Nanobody substitutions against DarP

The target was DarP, the dual-action ribosomal maturation protein of Pseudomonadota, in a sequence that may represent a single domain: MHNESEAPEDEFEEGPSKSEVKRQMLALQALGDKLTRLKDKELARIPIDSERLMEAIIETRNIRSNSARKRHMQYIGKLMRDVDAAAVEAALDALHKPARDANARFHELEELRDEVLEAGVSGVEKVLALWPQADRQQLRQLVLQAQREQKNNKPPAASRKLFRYLRELQEDH

The starting binder was a nanobody (VHH): DVQLQESGGGLVQAGGSLRLSCAASGSFSSFKSGGWWRQAPGKEREFVARIWKSGVSLLADSVKGRFTISIDSAENTLALQMNRLKPEDTAVYYCFAGPREEYWGQGTQVTVSS

Computed backbone of the complex, before any changes:
């Protein structure tokens, strides 16, 4: 029955207060709690670099005591200090949007490669419109070689090189 | 640059086993985290498994108890052991690496016949 948590005294203090620090810590603990409620396929999409944090999140599934769970959630909150909370929040927000993940970009590149090969040398201009920094001469040579491979039923070595080059361009923005 | 290459795919009868491997080369020094996604014809991509260097792993519910993921730091490879395979496991399996899935392989076909 102690109702001390929201005492006005903390609101009267200037600058960063003990009350503000506690709110930041509680926000990190709440964010960590959201992570513990995710299904594995959702959790796999969150950019968590910390192995210790990932272990702690997974370990919550074996905790049955309410008091032990509460202590464990505080521990997770401490581990959250070392992660990029903004990146985690962005990834959580993205869970309910159509997937525009690395897999989708990979297949978009496959479609682009096939489109460029079909268009031939004129497809080089499409790539340059997307990435002006691309090497026109290298693209042209790859496209022509890949088309020869297709015509002669040869292994698609140039087609694979073209795909890798397109991926490099995309990664460089 | 970093290159990931999958191997070990193929045709297997239902109930059989396959072991996929993912080797990293180039400037990639070691796996911190890596895993597998798969895509069956006409379906969206599906998470399969992910592992961290410590051995902590996540698996999709559809493969728990049948698949095991591991890292071999000495070989700088990632492996997916697939047991009791079902026709529903038929897909192209893609290896990935990095905490933000920065690196991807080209995929390896797994076909499970009934």
């Amino acid at each position: 029955m102690h109702n001390e948590s929201e005492a006005p005294e903390d609101e009267f203090e200037e600058g960063p207060s003990k009350s503000e620090v506690k709110r930041q810590m509680l926000a990190l603990q709440a964010l960590g709690d959201k992570l513990t409620r995710l299904k594995d396929k959702e959790l796999a999409r969150i950019p968590i670099d910390s192995e210790r944090l990932m272990e702690a999140i997974i370990e919550t599934r074996n905790i049955r005591s309410n008091s032990a769970r509460k202590r464990h959630m505080q521990y997770i909150g401490k581990l959250m200090r070392d992660v990029d909370a903004a990146a985690v929040e962005a990834a959580l927000d993205a869970l309910h949007k159509p997937a525009r993940d690395a897999n989708a970009r990979f297949h978009e590149l496959e479609e682009l490669r096939d489109e460029v090969l079909e268009a031939g040398v004129s497809g080089v201009e499409k790539v340059l419109a997307l990435w002006p920094q691309a090497d026109r001469q290298q693209l042209r040579q790859l496209v022509l070689q890949a088309q020869r491979e297709q015509k002669n039923n040869k292994p698609p070595a140039a087609s694979r090189k073209l795909f890798r080059y397109l991926r490099e361009l995309q990664e460089d923005h | 640059d970093v290159q990931l290459q999958e191997s070990g795919g193929g045709l297997v009868q239902a109930g059989g086993s396959l072991r996929l491997s993912c080797a990293a080369s180039g400037s990639f020094s070691s796996f911190k985290s890596g895993g597998w996604w798969r895509q069956a014809p006409g379906k969206e991509r599906e998470f399969v498994a992910r592992i961290w260097k410590s051995g902590v792993s996540l698996l999709a519910d559809s493969v728990k108890g049948r698949f095991t993921i591991s890292i071999d730091s000495a070989e700088n490879t990632l492996a997916l052991q697939m047991n009791r395979l079902k026709p529903e496991d038929t897909a192209v399996y893609y290896c990935f690496a990095g905490p933000r899935e920065e690196y991807w392989g080209q995929g390896t076909q797994v076909t499970v016949s009934s």

The site on DarP was largely helical. It combined hydrophobic residues (Leu43, Ala44, Met54, Ile58), acidic ones (Asp40, Glu51, Glu55) and a loop carrying Pro47, Ile48 and Asp49, and extended to a helix bearing Ala102 and Asn103. Numbering is sequential along each chain and follows no antibody scheme. All structures and binding effects here were computed, not measured.

At the start, the binder's CDR2 lay against the hydrophobic and acidic residues, and CDR3 met the loop. Its framework also took part, with Phe47 against target Lys41 and Ala44, and Trp104 against target Ala102 and Asn103. Each variant was made from and compared with the template, meaning the best design up to that point.

Leu58His/Arg100Leu changed two binder loops. In CDR2, Leu58 had rested against target Asp40, Leu43, Ala44 and Ile58, while in CDR3, Arg100 had touched target Pro47. With this pair included, the binder was predicted to fall far short of the template. It could not be placed reliably on DarP. A polar imidazole may have suited the mostly hydrophobic patch poorly, but the effects of the two substitutions could not be separated.

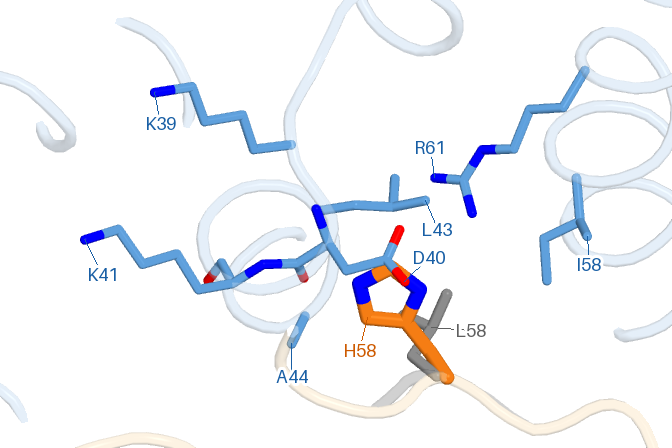
Leu58His near target Asp40, Leu43, Ala44 and Ile58, with the old side chain gray, the new one orange and target residues blue. Throughout, dashed lines are the polar contacts of just the one model drawn; the text goes by what most predictions agree on, which may be fewer bonds.

Glu102Arg reversed the charge of a CDR3 residue that had no consistent contact with DarP. As a variant of the template, it was a weaker predicted binder. Its position on the target was uncertain, and the contacts did not explain the loss.

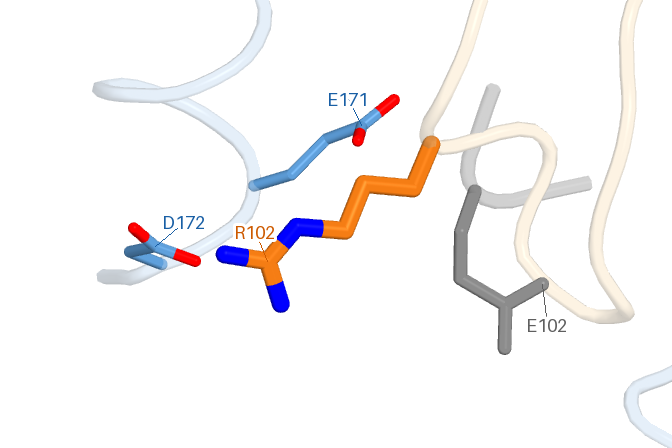
Glu102Arg with target Glu171 and Asp172.

Val56Asn put a polar amide in CDR2 where valine had lain against target Glu55. With this substitution, the modelled association deteriorated sharply. No dependable binding geometry emerged. The compact, branched valine may have supplied packing or local backbone support that asparagine could not.

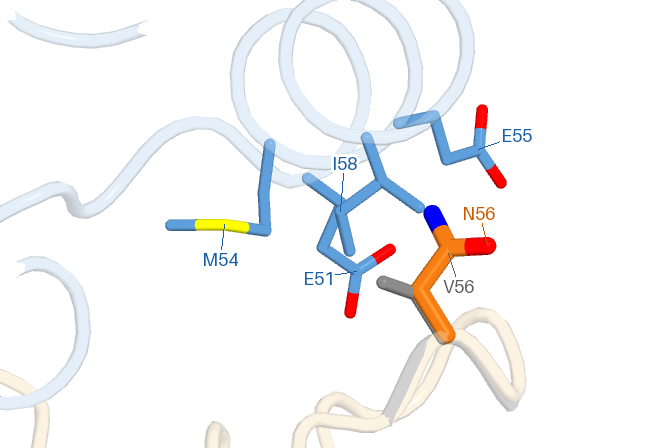
Val56Asn with target Glu51, Met54, Glu55 and Ile58.

Leu58Phe exchanged the binder leucine touching target Asp40, Leu43, Ala44 and Ile58 for an aromatic residue. The computed verdict was greatly reduced binding. The arrangement of the complex was unresolved. Since phenylalanine is also hydrophobic, the loss suggested that size and shape mattered here.

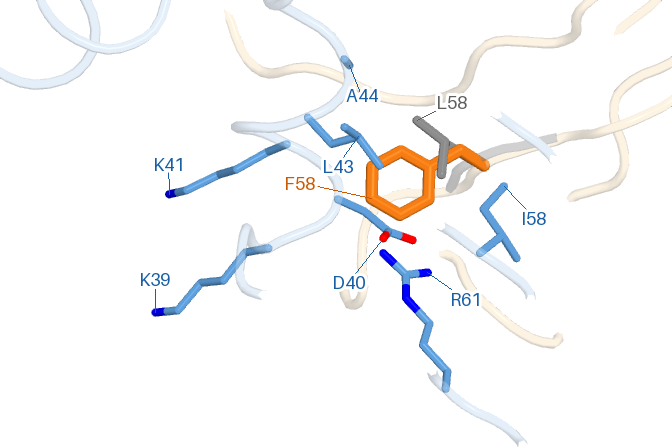
Leu58Phe beside target Asp40, Leu43, Ala44 and Ile58.

Leu58Ala shortened the same leucine, which had spanned target Leu43, Ala44 and Ile58, to a methyl side chain. In the predictions, this variant seemed to bind much less strongly than the template. It had no well-defined placement, and alanine was probably too short to cover the patch.

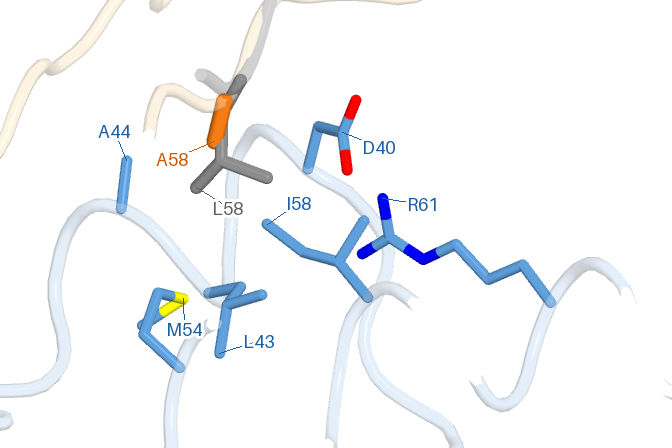
Leu58Ala with target Leu43, Ala44, Met54 and Ile58.

Leu58Lys introduced a long, positively charged side chain where leucine had met target Asp40 and its hydrophobic neighbours. The prediction was a large loss. No trustworthy contacts could be assigned. Any attraction to target Asp40 apparently failed to make up for leucine's nonpolar fit.

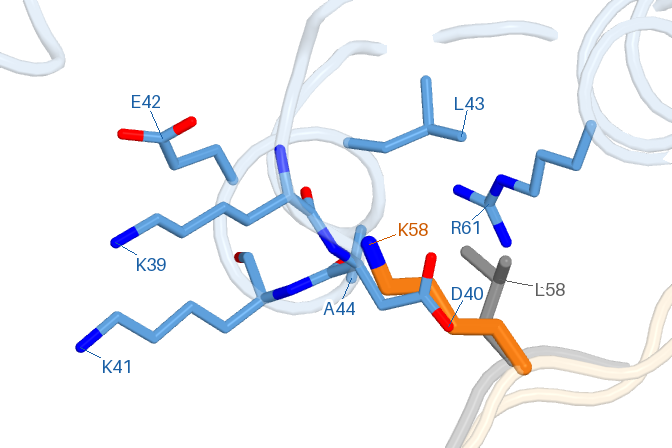
Leu58Lys near target Asp40, Glu42, Leu43 and Ala44.

Lys53Asn/Val56Phe altered two CDR2 residues. Lys53 had made a backbone hydrogen bond to target Glu51, and Val56 had touched target Glu55. As long as both substitutions were present, the binder was expected to underperform the template, which remained the starting design. The binding mode was uncertain. A preference for compact valine would fit both this result and Val56Asn, although the loss of a lysine near acidic residues could also have contributed.

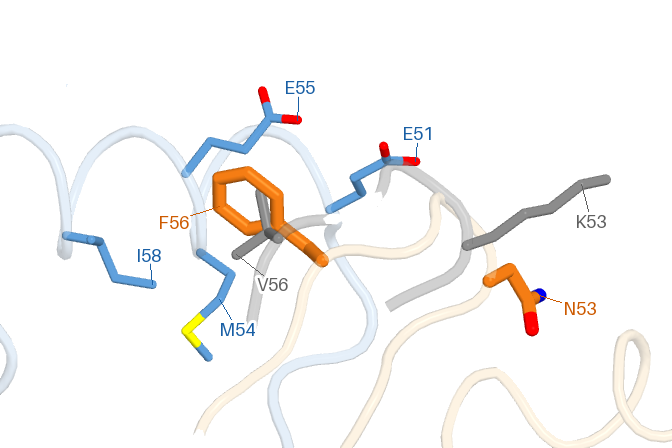
Lys53Asn/Val56Phe with target Glu51, Met54, Glu55 and Ile58.

Lys32Ser/Ser57Ala shortened two peripheral side chains. Lys32 in CDR1 had only grazed target Glu51, and Ser57 in CDR2 had scarcely reached target Ile58. As a variant of the template, this was a stronger predicted binder, and it became the new template. Ser32 settled against target Asp49, while Ala57 made no persistent contact. Binder Lys53 traded its backbone hydrogen bond to target Glu51 for packing against that residue. A small side chain at position 32 may have fitted better beside the target loop, but neither substitution was tested alone.

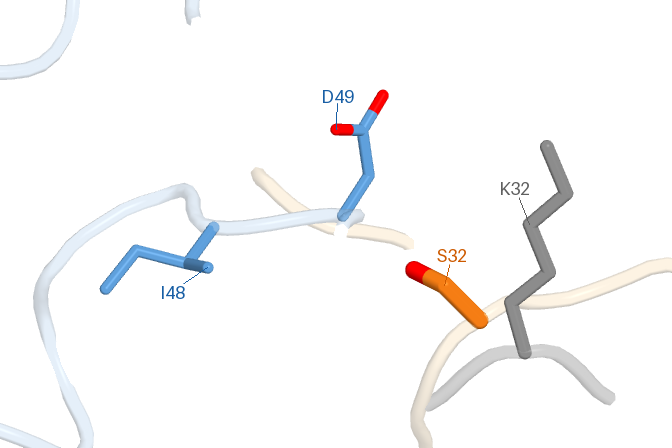
Lys32Ser with target Ile48 and Asp49.

Leu59Met placed a more flexible side chain at a CDR2 position that had only brushed target Asp40. With this change, the modelled association held about level, and the template was kept. Met59 formed a backbone hydrogen bond to target Asp40. Binder Trp52 and the Lys53 backbone gained contacts with target Glu51, while binder Asp1 lost a salt bridge to target Arg164. These shifts may have offset one another.

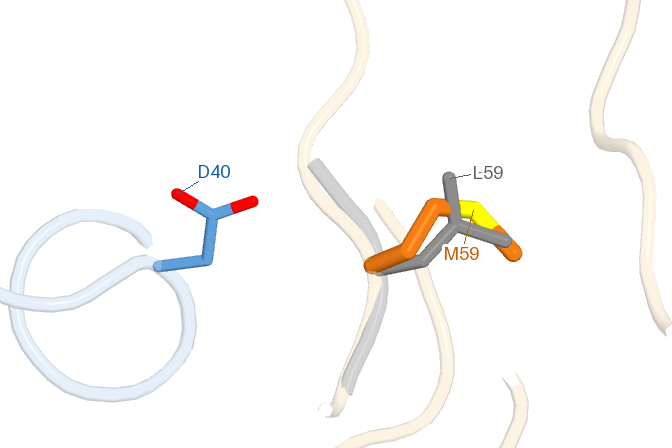
Leu59Met beside target Asp40.

Leu58Arg brought a guanidinium group to the binder position that, in this template, lay against target Asp40, Leu43 and Ala44. The verdict was much weaker predicted binding. The nanobody had no reliable orientation on DarP. As with lysine, a long charged chain was probably a poor match for the surface that leucine covered.

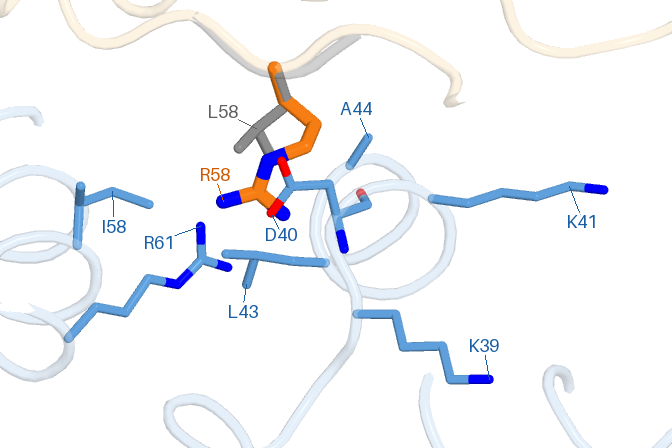
Leu58Arg with target Asp40, Leu43, Ala44 and Arg61.

Ser32Asp/Lys53Pro replaced the binder residues touching target Asp49 and Glu51, respectively. The calculations suggested that this variant bound far less strongly than the template. Its contacts could not be established. The new aspartate may have been repelled by target Asp49, and proline, which restricts the backbone and lacks an amide hydrogen, may have distorted CDR2. Either or both could have been responsible.

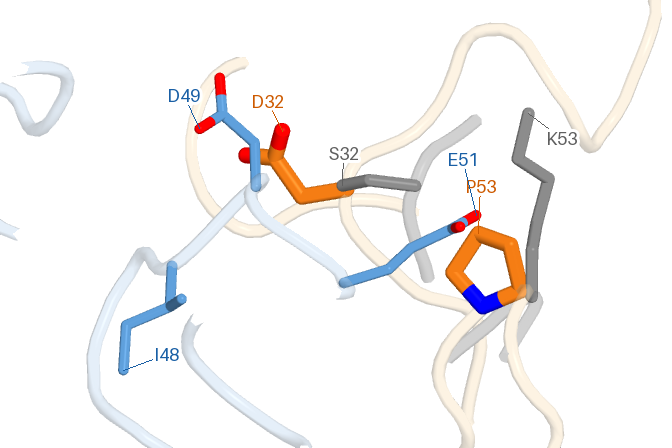
Ser32Asp/Lys53Pro with target Ile48, Asp49 and Glu51.

Arg100His/Glu102Lys changed two charged residues in CDR3. Arg100 had lain against target Pro47 and, in this template, formed a salt bridge with target Asp84, whereas Glu102 had no regular partner on DarP. The computed result was a large loss. His100 still touched target Pro47 but lacked the salt bridge, and Lys102 found no lasting contact. Binder Lys53 regained its backbone hydrogen bond to target Glu51. The missing ion pair was a plausible cause, but Glu102Arg had already been unfavorable alone, so the charge reversal may have shared the blame.

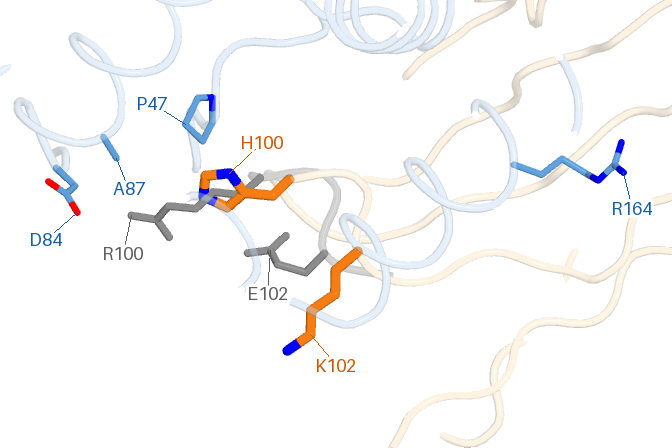
Arg100His/Glu102Lys with target Pro47, Asp84, Ala87 and Arg164.

Pro99Val replaced a CDR3 proline that had rested on target Pro47 and Asp49. With valine included, the binder was predicted to outbind the template by a wide margin, and the substitution was carried forward. Val99 kept both contacts and also reached target Ile48. Elsewhere, binder Trp37 met target Ala99, binder Trp52 met target Glu51, and binder Lys53 switched from packing against that glutamate to a backbone hydrogen bond with it. Binder Asp1 and Ser32 lost their contacts with target Arg164 and Asp49, respectively. The branched side chain probably covered the target loop more fully, and removing proline's constraint may have let the interface settle.

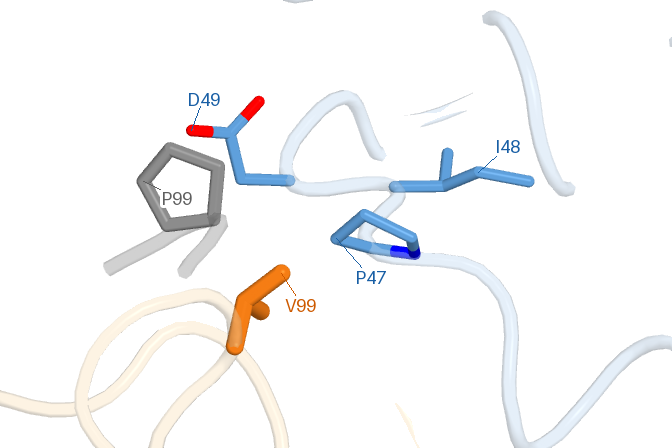
Pro99Val with target Pro47, Ile48 and Asp49.

Ser54Lys added a positive charge in CDR2 where serine had touched target Glu51 and Glu55. This variant was modelled as a stronger binder than the template and replaced it. Lys54 lay along target Glu51 and made a backbone hydrogen bond to it, and binder Gly55 and Val56 gained backbone hydrogen bonds to the same glutamate. Binder Phe47 reached target Asp40, while binder Arg50 lost its packing against target Ala44. No salt bridge appeared for the lysine, so the gain more likely reflected better backbone bonding around the glutamate, perhaps helped by general attraction to the acidic surface.

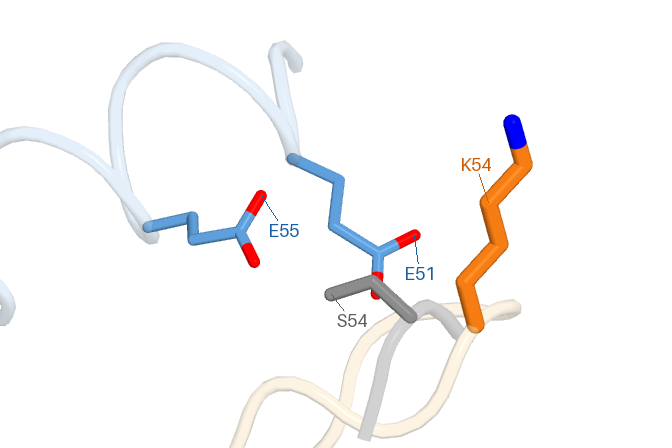
Ser54Lys with target Glu51 and Glu55.

Leu59Met was made on this updated template, where binder Leu59 already had a backbone hydrogen bond to target Asp40. With methionine there, the predicted association seemed to hold, and leucine was retained. Met59 preserved the bond, and binder Glu101 came into contact with target Arg164. An interaction made through the backbone would plausibly be indifferent to an exchange between similar side chains.

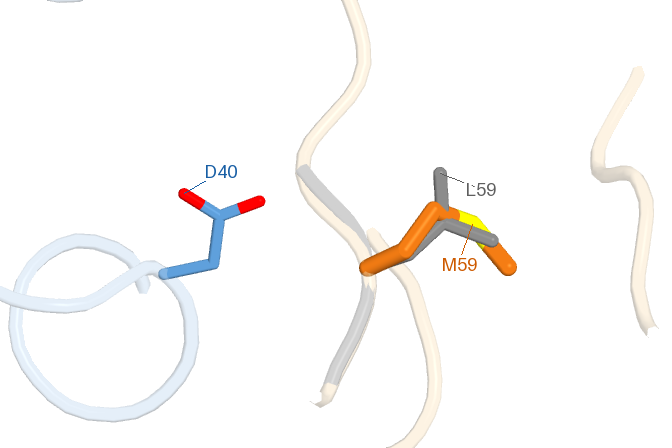
Leu59Met with target Asp40.

The best design overall carried Lys32Ser/Ser54Lys/Ser57Ala/Pro99Val. It was predicted to bind far better than the starting nanobody, and its interface was modelled with confidence.

Its sequence was: DVQLQESGGGLVQAGGSLRLSCAASGSFSSFSSGGWWRQAPGKEREFVARIWKKGVALLADSVKGRFTISIDSAENTLALQMNRLKPEDTAVYYCFAGVREEYWGQGTQVTVSS

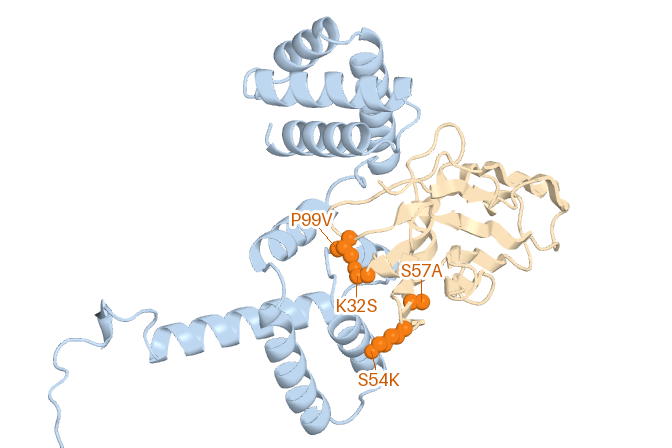
The whole final complex, with DarP pale blue, the binder pale orange and the side chains that differ from the start shown as orange spheres.

Taken together, the predictions favored aliphatic side chains of moderate size at three binder positions. These were Leu58 on the target patch of Leu43, Ala44, Met54 and Ile58, Val56 against target Glu51, Met54 and Glu55, and Val99 across the target loop from Pro47 to Asp49. They also favored lysine at binder position 54, with the backbone of residues 53 to 56 hydrogen bonding to target Glu51, and Ser32 and Ala57 as a pair. The best model kept the salt bridge from binder Arg100 to target Asp84, along with untested framework contacts such as binder Trp104 against target Ala102, Asn103 and Phe106. Binder position 59 accepted leucine or methionine about equally.

The predictions disfavored a much smaller, aromatic or positively charged side chain at binder position 58, asparagine at 56 and arginine at 102. Lys53Asn/Val56Phe, Ser32Asp/Lys53Pro and Arg100His/Glu102Lys were also changes to avoid, although that evidence applied only to each pair as a whole.